Engineer: The surface this nanobody covers on the transcriptional repressor SdpR is mostly helical, bordered by the N-terminus and some strand and loop residues.

The target sequence is: MRSVSLIFKALGDPTRREILRVLRERDLTPSELLERIHVTQPTLSHHLDILKRADLVEGTRKGQHILYTLNMGVFEMALEYLRTLTVQGDKNDR

The starting binder is: QVQLQESGGGLVQAGGSLRLSCAVSGSTSSIYSMDWYRQAPGKQRELVASLKWYGSTNYADSVKGRFTITRDNAKNTVYLQMNSLKPEDTAVYYCHASSLGKRWGSPPIDYWGQGTQVTVSS

In silico complex, binder last:
Amino acid sequence: MRSVSLIFKALGDPTRREILRVLRERDLTPSELLERIHVTQPTLSHHLDILKRADLVEGTRKGQHILYTLNMGVFEMALEYLRTLTVQGDKNDR
Amino acid sequence: QVQLQESGGGLVQAGGSLRLSCAVSGSTSSIYSMDWYRQAPGKQRELVASLKWYGSTNYADSVKGRFTITRDNAKNTVYLQMNSLKPEDTAVYYCHASSLGKRWGSPPIDYWGQGTQVTVSS
């Protein structure tokens, strides 16, 4: 099961955050991501692997291509965790 | 999608201990809560212990201090350690998982195991 550390480590890099931003617009193949992100192909593959290990993105084979999609459930889990840190302690038995 | 298989139930004397296991398989990426419920004959199913994906736990008042929920991420397994068992702990114990969908606002998806019987004799 997912650790908090994996998710926030994956979010800590500006290139990975830009990958996530462009995937928010639509699902993209690696070739399409390379057109949008100014990195080498091996560097992109490295970042995608980190994002996949955190389950922030999912790669699905579509014919001869892999299509990358965001996993919004994992983002919602991260938001839930952050909310526990910002909520004032006025109710402890919820 | 997600499959849950409980094990470790059985017959035990009052005051004894058991450890239940729940093996988790399938698409586990959006599981935000793993829980144990129990149901005694003629009673409603009740929450016993809950474990959030970020490690926070919660317990029913009737089991606090006696039961402990834990997980082993390497084995994809959640445990319920039950100590100081009482006859009123006799029930079928169910593993439960709550999962979020990939789309914002999708309702949670609940998964249930088949259950394992725990019988505590006096």
């Amino acid at each position: 099961m997912r650790s908090v550390s994996l998710i926030f480590k994956a979010l800590g890099d500006p290139t990975r955050r830009e990958i996530l931003r462009v995937l928010r617009e639509r699902d993209l193949t690696p070739s399409e991501l390379l057109e949008r992100i100014h990195v080498t192909q091996p560097t992109l593959s490295h970042h995608l692997d980190i994002l996949k290990r955190a389950d922030l993105v999912e790669g699905t084979r579509k014919g001869q291509h892999i299509l990358y999609t965001l996993n919004m459930g994992v983002f919602e889990m991260a938001l839930e965790y952050l909310r526990t840190l910002t909520v004032q302690g006025d109710k402890n038995d919820r | 999608q997600v499959q849950l298989q409980e094990s470790g139930g059985g017959l035990v004397q009052a005051g004894g201990s058991l450890r239940l296991s729940c093996a988790v398989s399938g698409s586990t990426s959006s599981i935000y809560s793993m829980d144990w419920y129990r149901q005694a004959p003629g009673k409603q199913r009740e929450l016993v212990a809950s474990l959030k994906w970020y490690g926070s736990t919660n317990y029913a008042d009737s089991v606090k201090g006696r039961f402990t929920i834990t997980r082993d991420n390497a084995k994809n397994t959640v445990y319920l350690q039950m100590n100081s068992l009482k006859p009123e702990d006799t029930a079928v114990y169910y593993c439960h998982a709550s999962s979020l969908g990939k789309r914002w606002g999708s309702p949670p998806i609940d998964y249930w195991g088949q259950g394992t019987q725990v019988t505590v004799s006096s």

What does S30→N do in the binder's CDR1 loop?

Analyst: All structures and outcomes here are computed, so real binding may differ. S30 hydrogen-bonds to target N71. Asparagine is predicted to be advantageous and is carried forward. It keeps that bond, while binder W53 gains contact with target R2, so the benefit may be indirect.

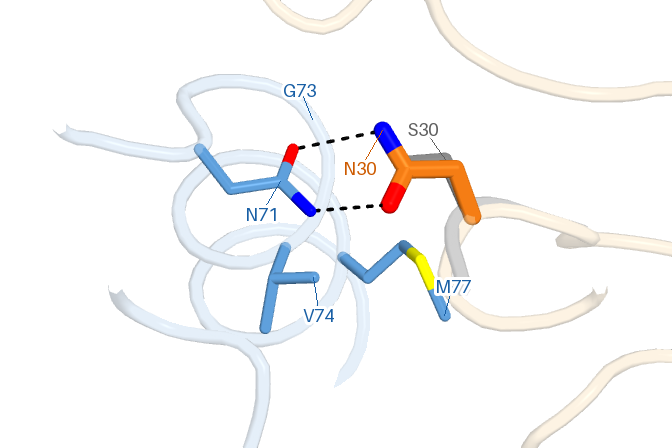
S30→N beside target N71 and G73, with the old side chain gray, the new one orange and target residues blue. Each close-up shows one of several predicted models, with close polar atoms joined by dashes; the text follows the consensus of the predictions, so the two can differ.

Engineer: And L100→Y in CDR3?

Analyst: L100 rests against target G73. Predicted binding is improved, making this the best design so far. Tyrosine also reaches target E76 and M77 and hydrogen-bonds to E80, probably suiting a helix that offers both nonpolar surface and an acidic partner.

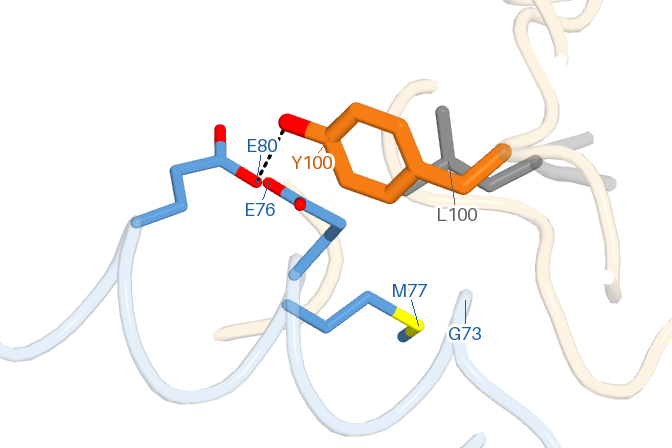
L100→Y with target G73, E76, M77 and E80.

Engineer: What about S98→G, W104→R and I109→A together?

Analyst: Of these CDR3 residues, only W104 has a steady target contact, with M72. The combination is expected to help, and all three are kept. R104 hydrogen-bonds to the backbone of target R24 despite their like charges, and binder W53 gains a bond to the target's M77 backbone. No single substitution can be credited.

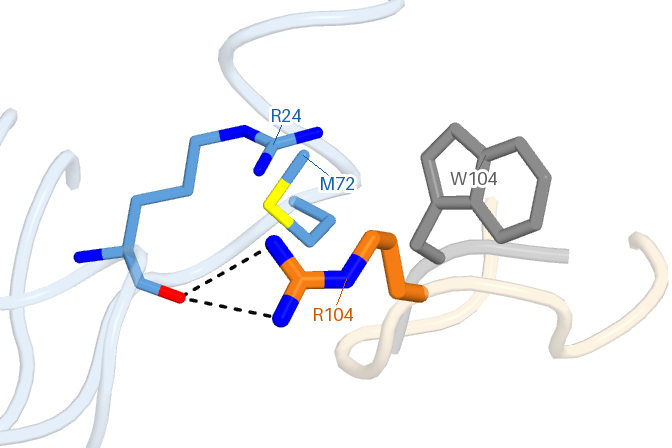
W104→R with target R24 and M72.

Engineer: How do Y32→L, Y100→W and R104→H fare?

Analyst: Y32 in CDR1 grazes target M77 and E80, Y100 bonds to E80, and R104 to the R24 backbone. This variant is predicted to be severely damaging. It cannot be placed reliably on the target, so there are no contacts to explain why.

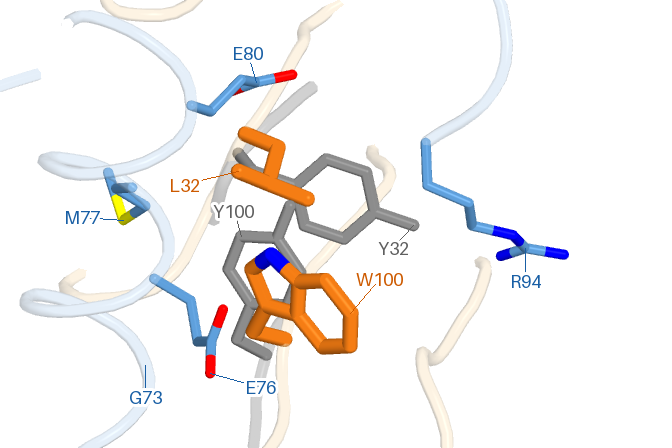
Y100→W and Y32→L with target E76, M77 and E80.

Engineer: Back on the best design so far, what of N30→L, G55→V and R104→Y?

Analyst: N30 bonds to target N71 and R104 to target R24, while G55 in CDR2 has no steady partner. The modelled interaction gets much weaker. L30 lies against target G73 and V74, Y104 meets R24 and M72, and V55 stays unengaged. Leucine's inability to bond with N71 may contribute.

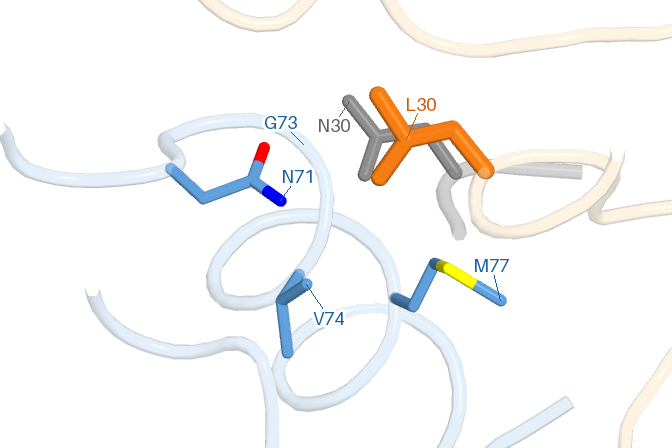
N30→L with target N71, G73 and V74.

Engineer: And Y54→M alone?

Analyst: In CDR2, Y54 covers target E80, Y81 and T84. Methionine is expected to hurt. It loses T84, and binder Y100 loses its bond to E80. A broad, rigid ring probably spans this helix better than a flexible chain.

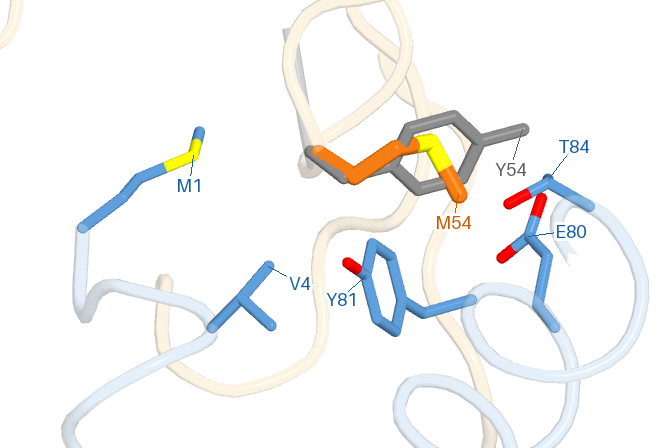
Y54→M with target E80, Y81 and T84.

Engineer: What happens with S29→Q, G101→Y and R103→K?

Analyst: S29 touches target D55 and bonds through its backbone to R2. G101 pairs backbones with target G73, and R103 forms a salt bridge with target D27. Predicted binding is reduced. Both backbone bonds survive and Q29 adds a bond to target E58, but K103 loses the bridge, one possible cause among these changes.

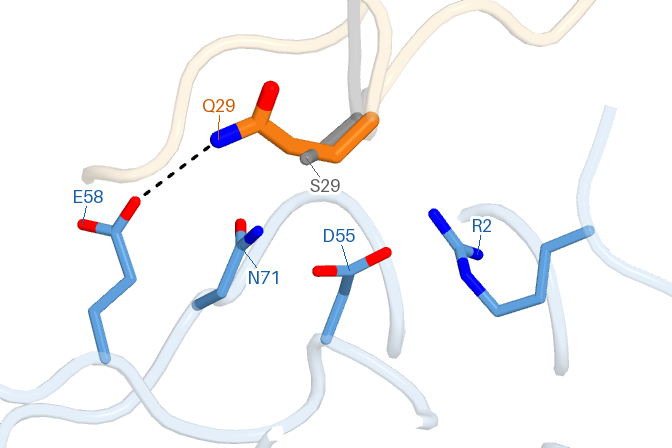
S29→Q with target R2, D55 and E58.

Engineer: How about S29→G, N30→R and Y100→V?

Analyst: The old residues meet target R2 and D55, N71 and G73, and the helix bearing E80, respectively. The set is predicted to be very harmful. R30 gains a salt bridge to target E58, but G29 loses D55, and V100 reaches neither E76 nor E80. Those losses plausibly outweigh the new charge pair.

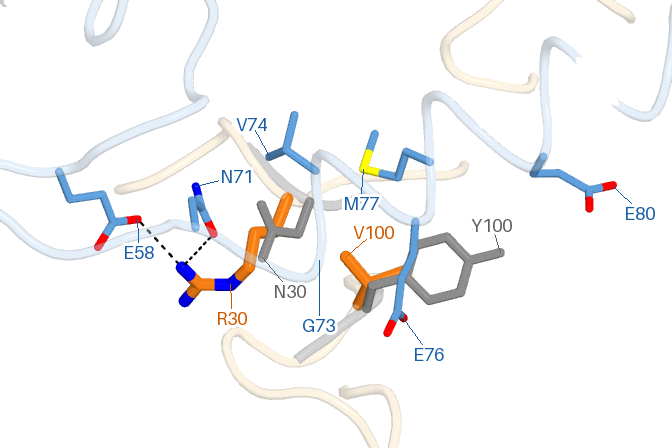
N30→R and Y100→V with target E58, N71, M77 and E80.

Engineer: And Y100→D by itself?

Analyst: Y100 lies along target G73, E76 and M77 and bonds to E80. Predicted binding is greatly reduced, and no dependable arrangement emerges for the complex. Aspartate likely both removes the ring's packing and brings a negative charge toward the target's two glutamates.

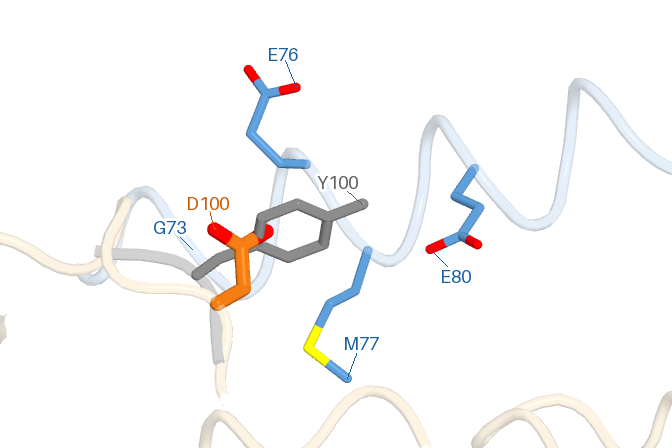
Y100→D with target G73, E76, M77 and E80.

Engineer: What follows from Y54→L, G101→V and R104→Y?

Analyst: Y54 spans target E80, Y81 and T84, while G101 and R104 bond to the target backbone at G73 and R24. Together they are expected to hurt badly. L54 retains only Y81, V101 keeps its backbone bond, and Y104 leans on target M72. Lost coverage at 54 would fit the methionine result, though it is not isolated here.

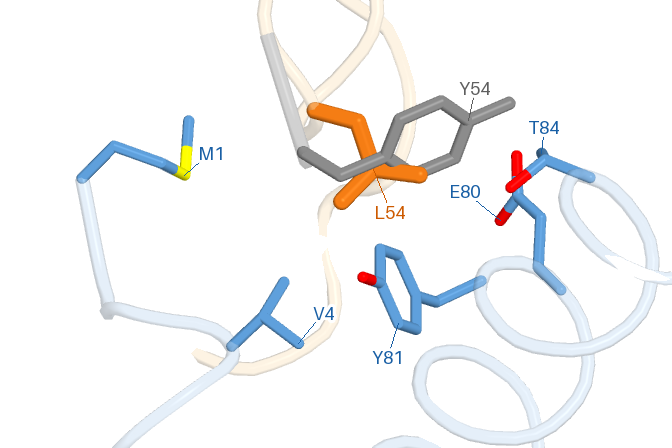
Y54→L with target E80, Y81 and T84.

Engineer: What does S29→A do?

Analyst: S29 has its backbone bond to target R2 and its contact with D55. Alanine is predicted to be tolerated, with no clear gain, so serine stays. Both contacts persist, suggesting that the hydroxyl is dispensable.

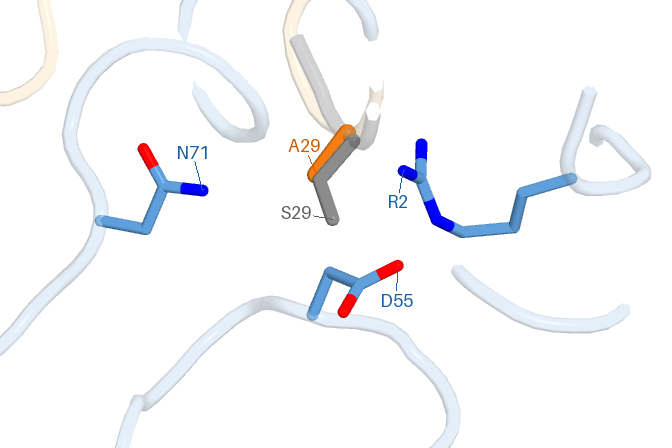
S29→A with target R2, D55 and N71.

Engineer: And Y100→H?

Analyst: The tyrosine covers target G73, E76 and M77 while bonding to E80. Predicted binding is essentially unchanged, and Y100 remains. Histidine gives up M77 but still contacts G73 and E76 and bonds to E80. A ring that can donate a hydrogen bond seems to suit this spot.

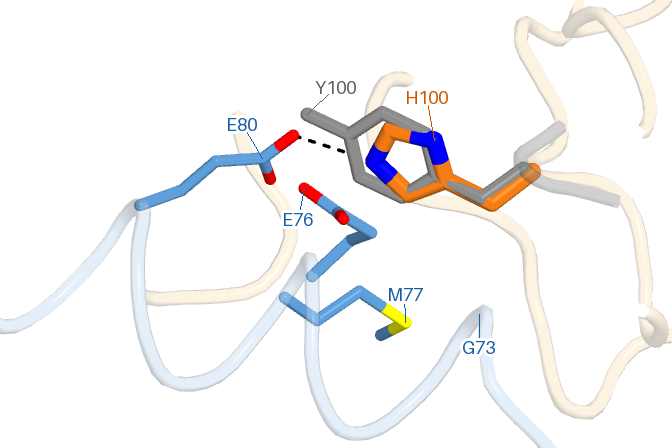
Y100→H with target G73, E76, M77 and E80.

Engineer: What about Y32→P, W53→F and R104→Y?

Analyst: W53 in CDR2 nestles among target R2, V4, I7, M77 and Y81, bonding to E80 and the M77 backbone. Y32 skims target M77 and E80, and R104 bonds to R24. The modelled interaction gets far weaker. F53 keeps only V4 and M77, while P32 and Y104 hardly reach the target. The smaller ring, lacking a donor, is a likely cause, although proline could also distort CDR1.

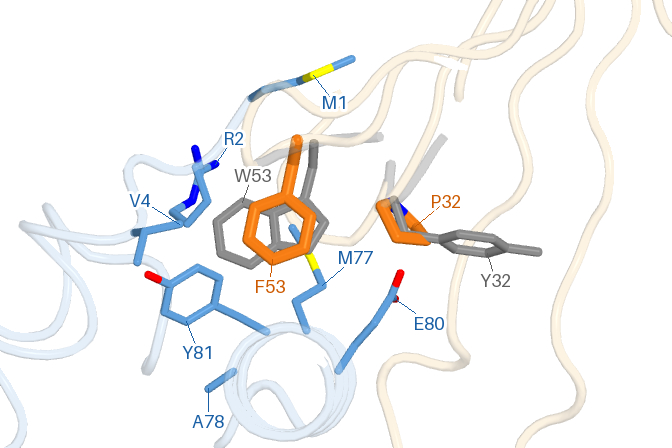
W53→F and Y32→P with target V4, M77, E80 and Y81.

Engineer: And Y32→F?

Analyst: Y32 makes only glancing contact with target M77 and E80. The substitution is predicted to be harmless, but is not adopted. Phenylalanine sits just as lightly, so the hydroxyl probably contributes little.

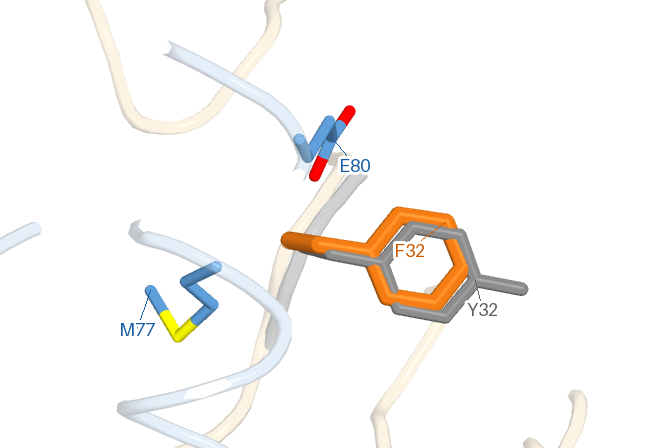
Y32→F with target M77 and E80.

Engineer: How does S29→G fare alone?

Analyst: S29 engages target R2 and D55. Glycine is predicted to be harmful. The backbone bond disappears and only faint contacts remain. Since alanine is tolerated, a side-chain carbon may be enough to meet D55 and steady the loop.

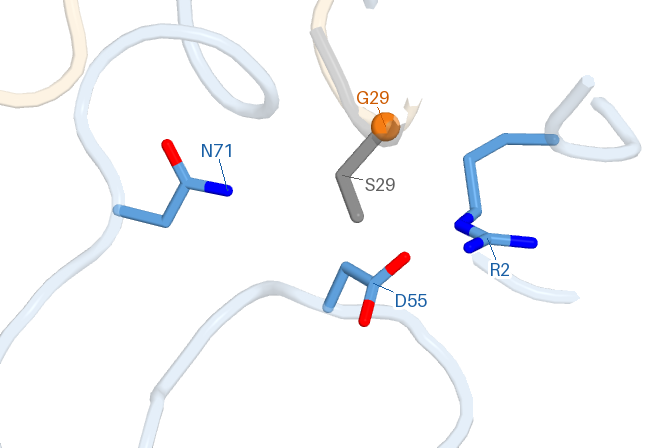
S29→G with target R2, D55 and N71.

Engineer: And R104→Y alone?

Analyst: R104 bonds to the backbone of target R24, close to its positive charge. Predicted binding is about the same, so arginine is retained. Tyrosine settles against target R24 and M72, perhaps trading the bond for packing. The large losses in earlier variants containing it therefore probably involve their other substitutions.

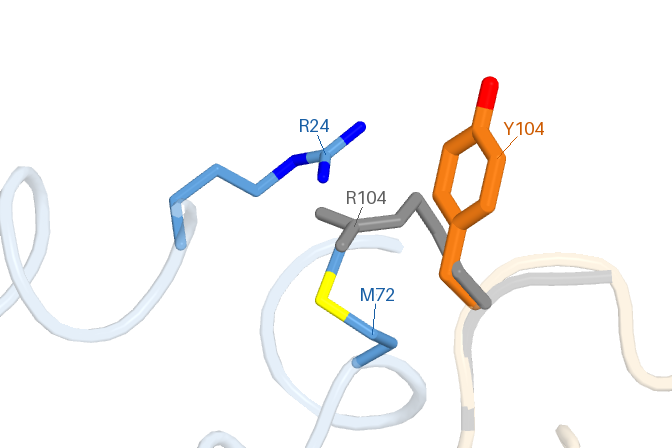
R104→Y with target R24 and M72.

Engineer: What of W53→Y, Y100→H and R104→K?

Analyst: W53 bridges the target's N-terminal segment and the helix bearing M77, Y100 bonds to target E80, and R104 to R24. This variant is predicted to be damaging. Y53 holds target V4 and M77 but loses R2, I7, E80 and Y81. H100 keeps its E80 bond, and K104 just brushes target M72. With histidine tolerated alone, the smaller ring at 53 is the main suspect.

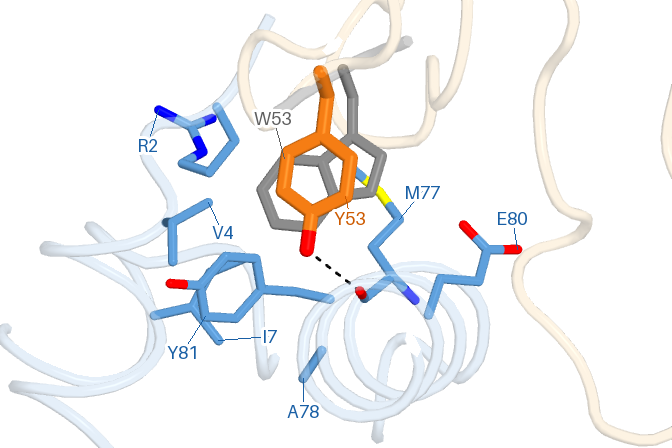
W53→Y with target V4, I7, M77 and Y81.

Engineer: And R104→E?

Analyst: R104 makes its bond to the target backbone beside the like-charged R24. Reversing the charge is predicted to be tolerated, without displacing the best design so far. Glutamate forms a salt bridge with R24, which may merely offset the lost bond and the cost of shedding water.

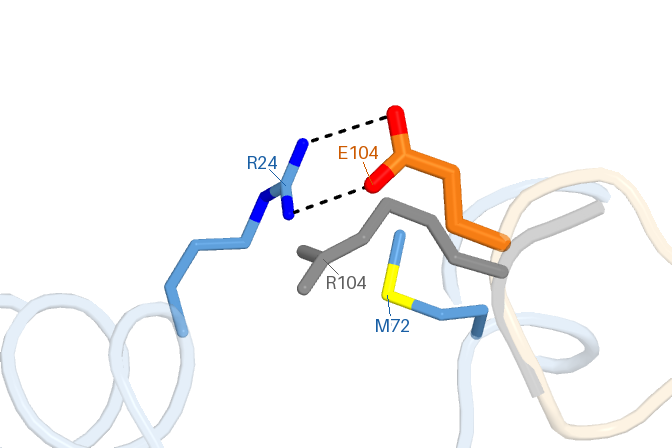
R104→E with target R24 and M72.

Engineer: Which design comes out best overall?

Analyst: The one carrying S30→N, S98→G, L100→Y, W104→R and I109→A. Its predicted binding is greatly improved over the start, and its interface is modelled with confidence.

Its sequence is: QVQLQESGGGLVQAGGSLRLSCAVSGSTSNIYSMDWYRQAPGKQRELVASLKWYGSTNYADSVKGRFTITRDNAKNTVYLQMNSLKPEDTAVYYCHAGSYGKRRGSPPADYWGQGTQVTVSS

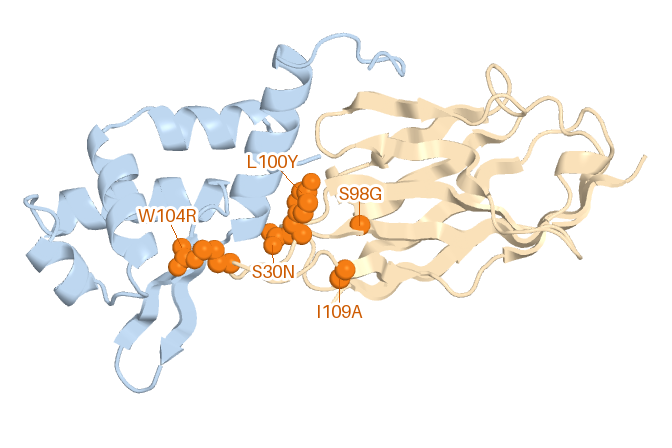
The whole final complex, with the target pale blue, the binder pale orange and side chains that differ from the start as orange spheres.

Engineer: What does this target want from a binder?

Analyst: The predictions favor aromatic side chains along the target helix from G73 to T84: tryptophan at binder position 53, tyrosine at 54, and tyrosine or histidine at 100 to bond with target E80. Around them, they favor N30 against target N71 and serine or alanine at 29. Binder G101 and K102 pair with the target backbone, K102 and R103 form salt bridges with target E58 and D27, and framework R71 and N73 hold target M1, though no variant isolates these contacts.

Binder position 104 accepts arginine, tyrosine or glutamate, and 32 accepts phenylalanine. The predictions disfavor aspartate at 100, glycine at 29 and methionine at 54, and, less certainly, smaller rings at 53.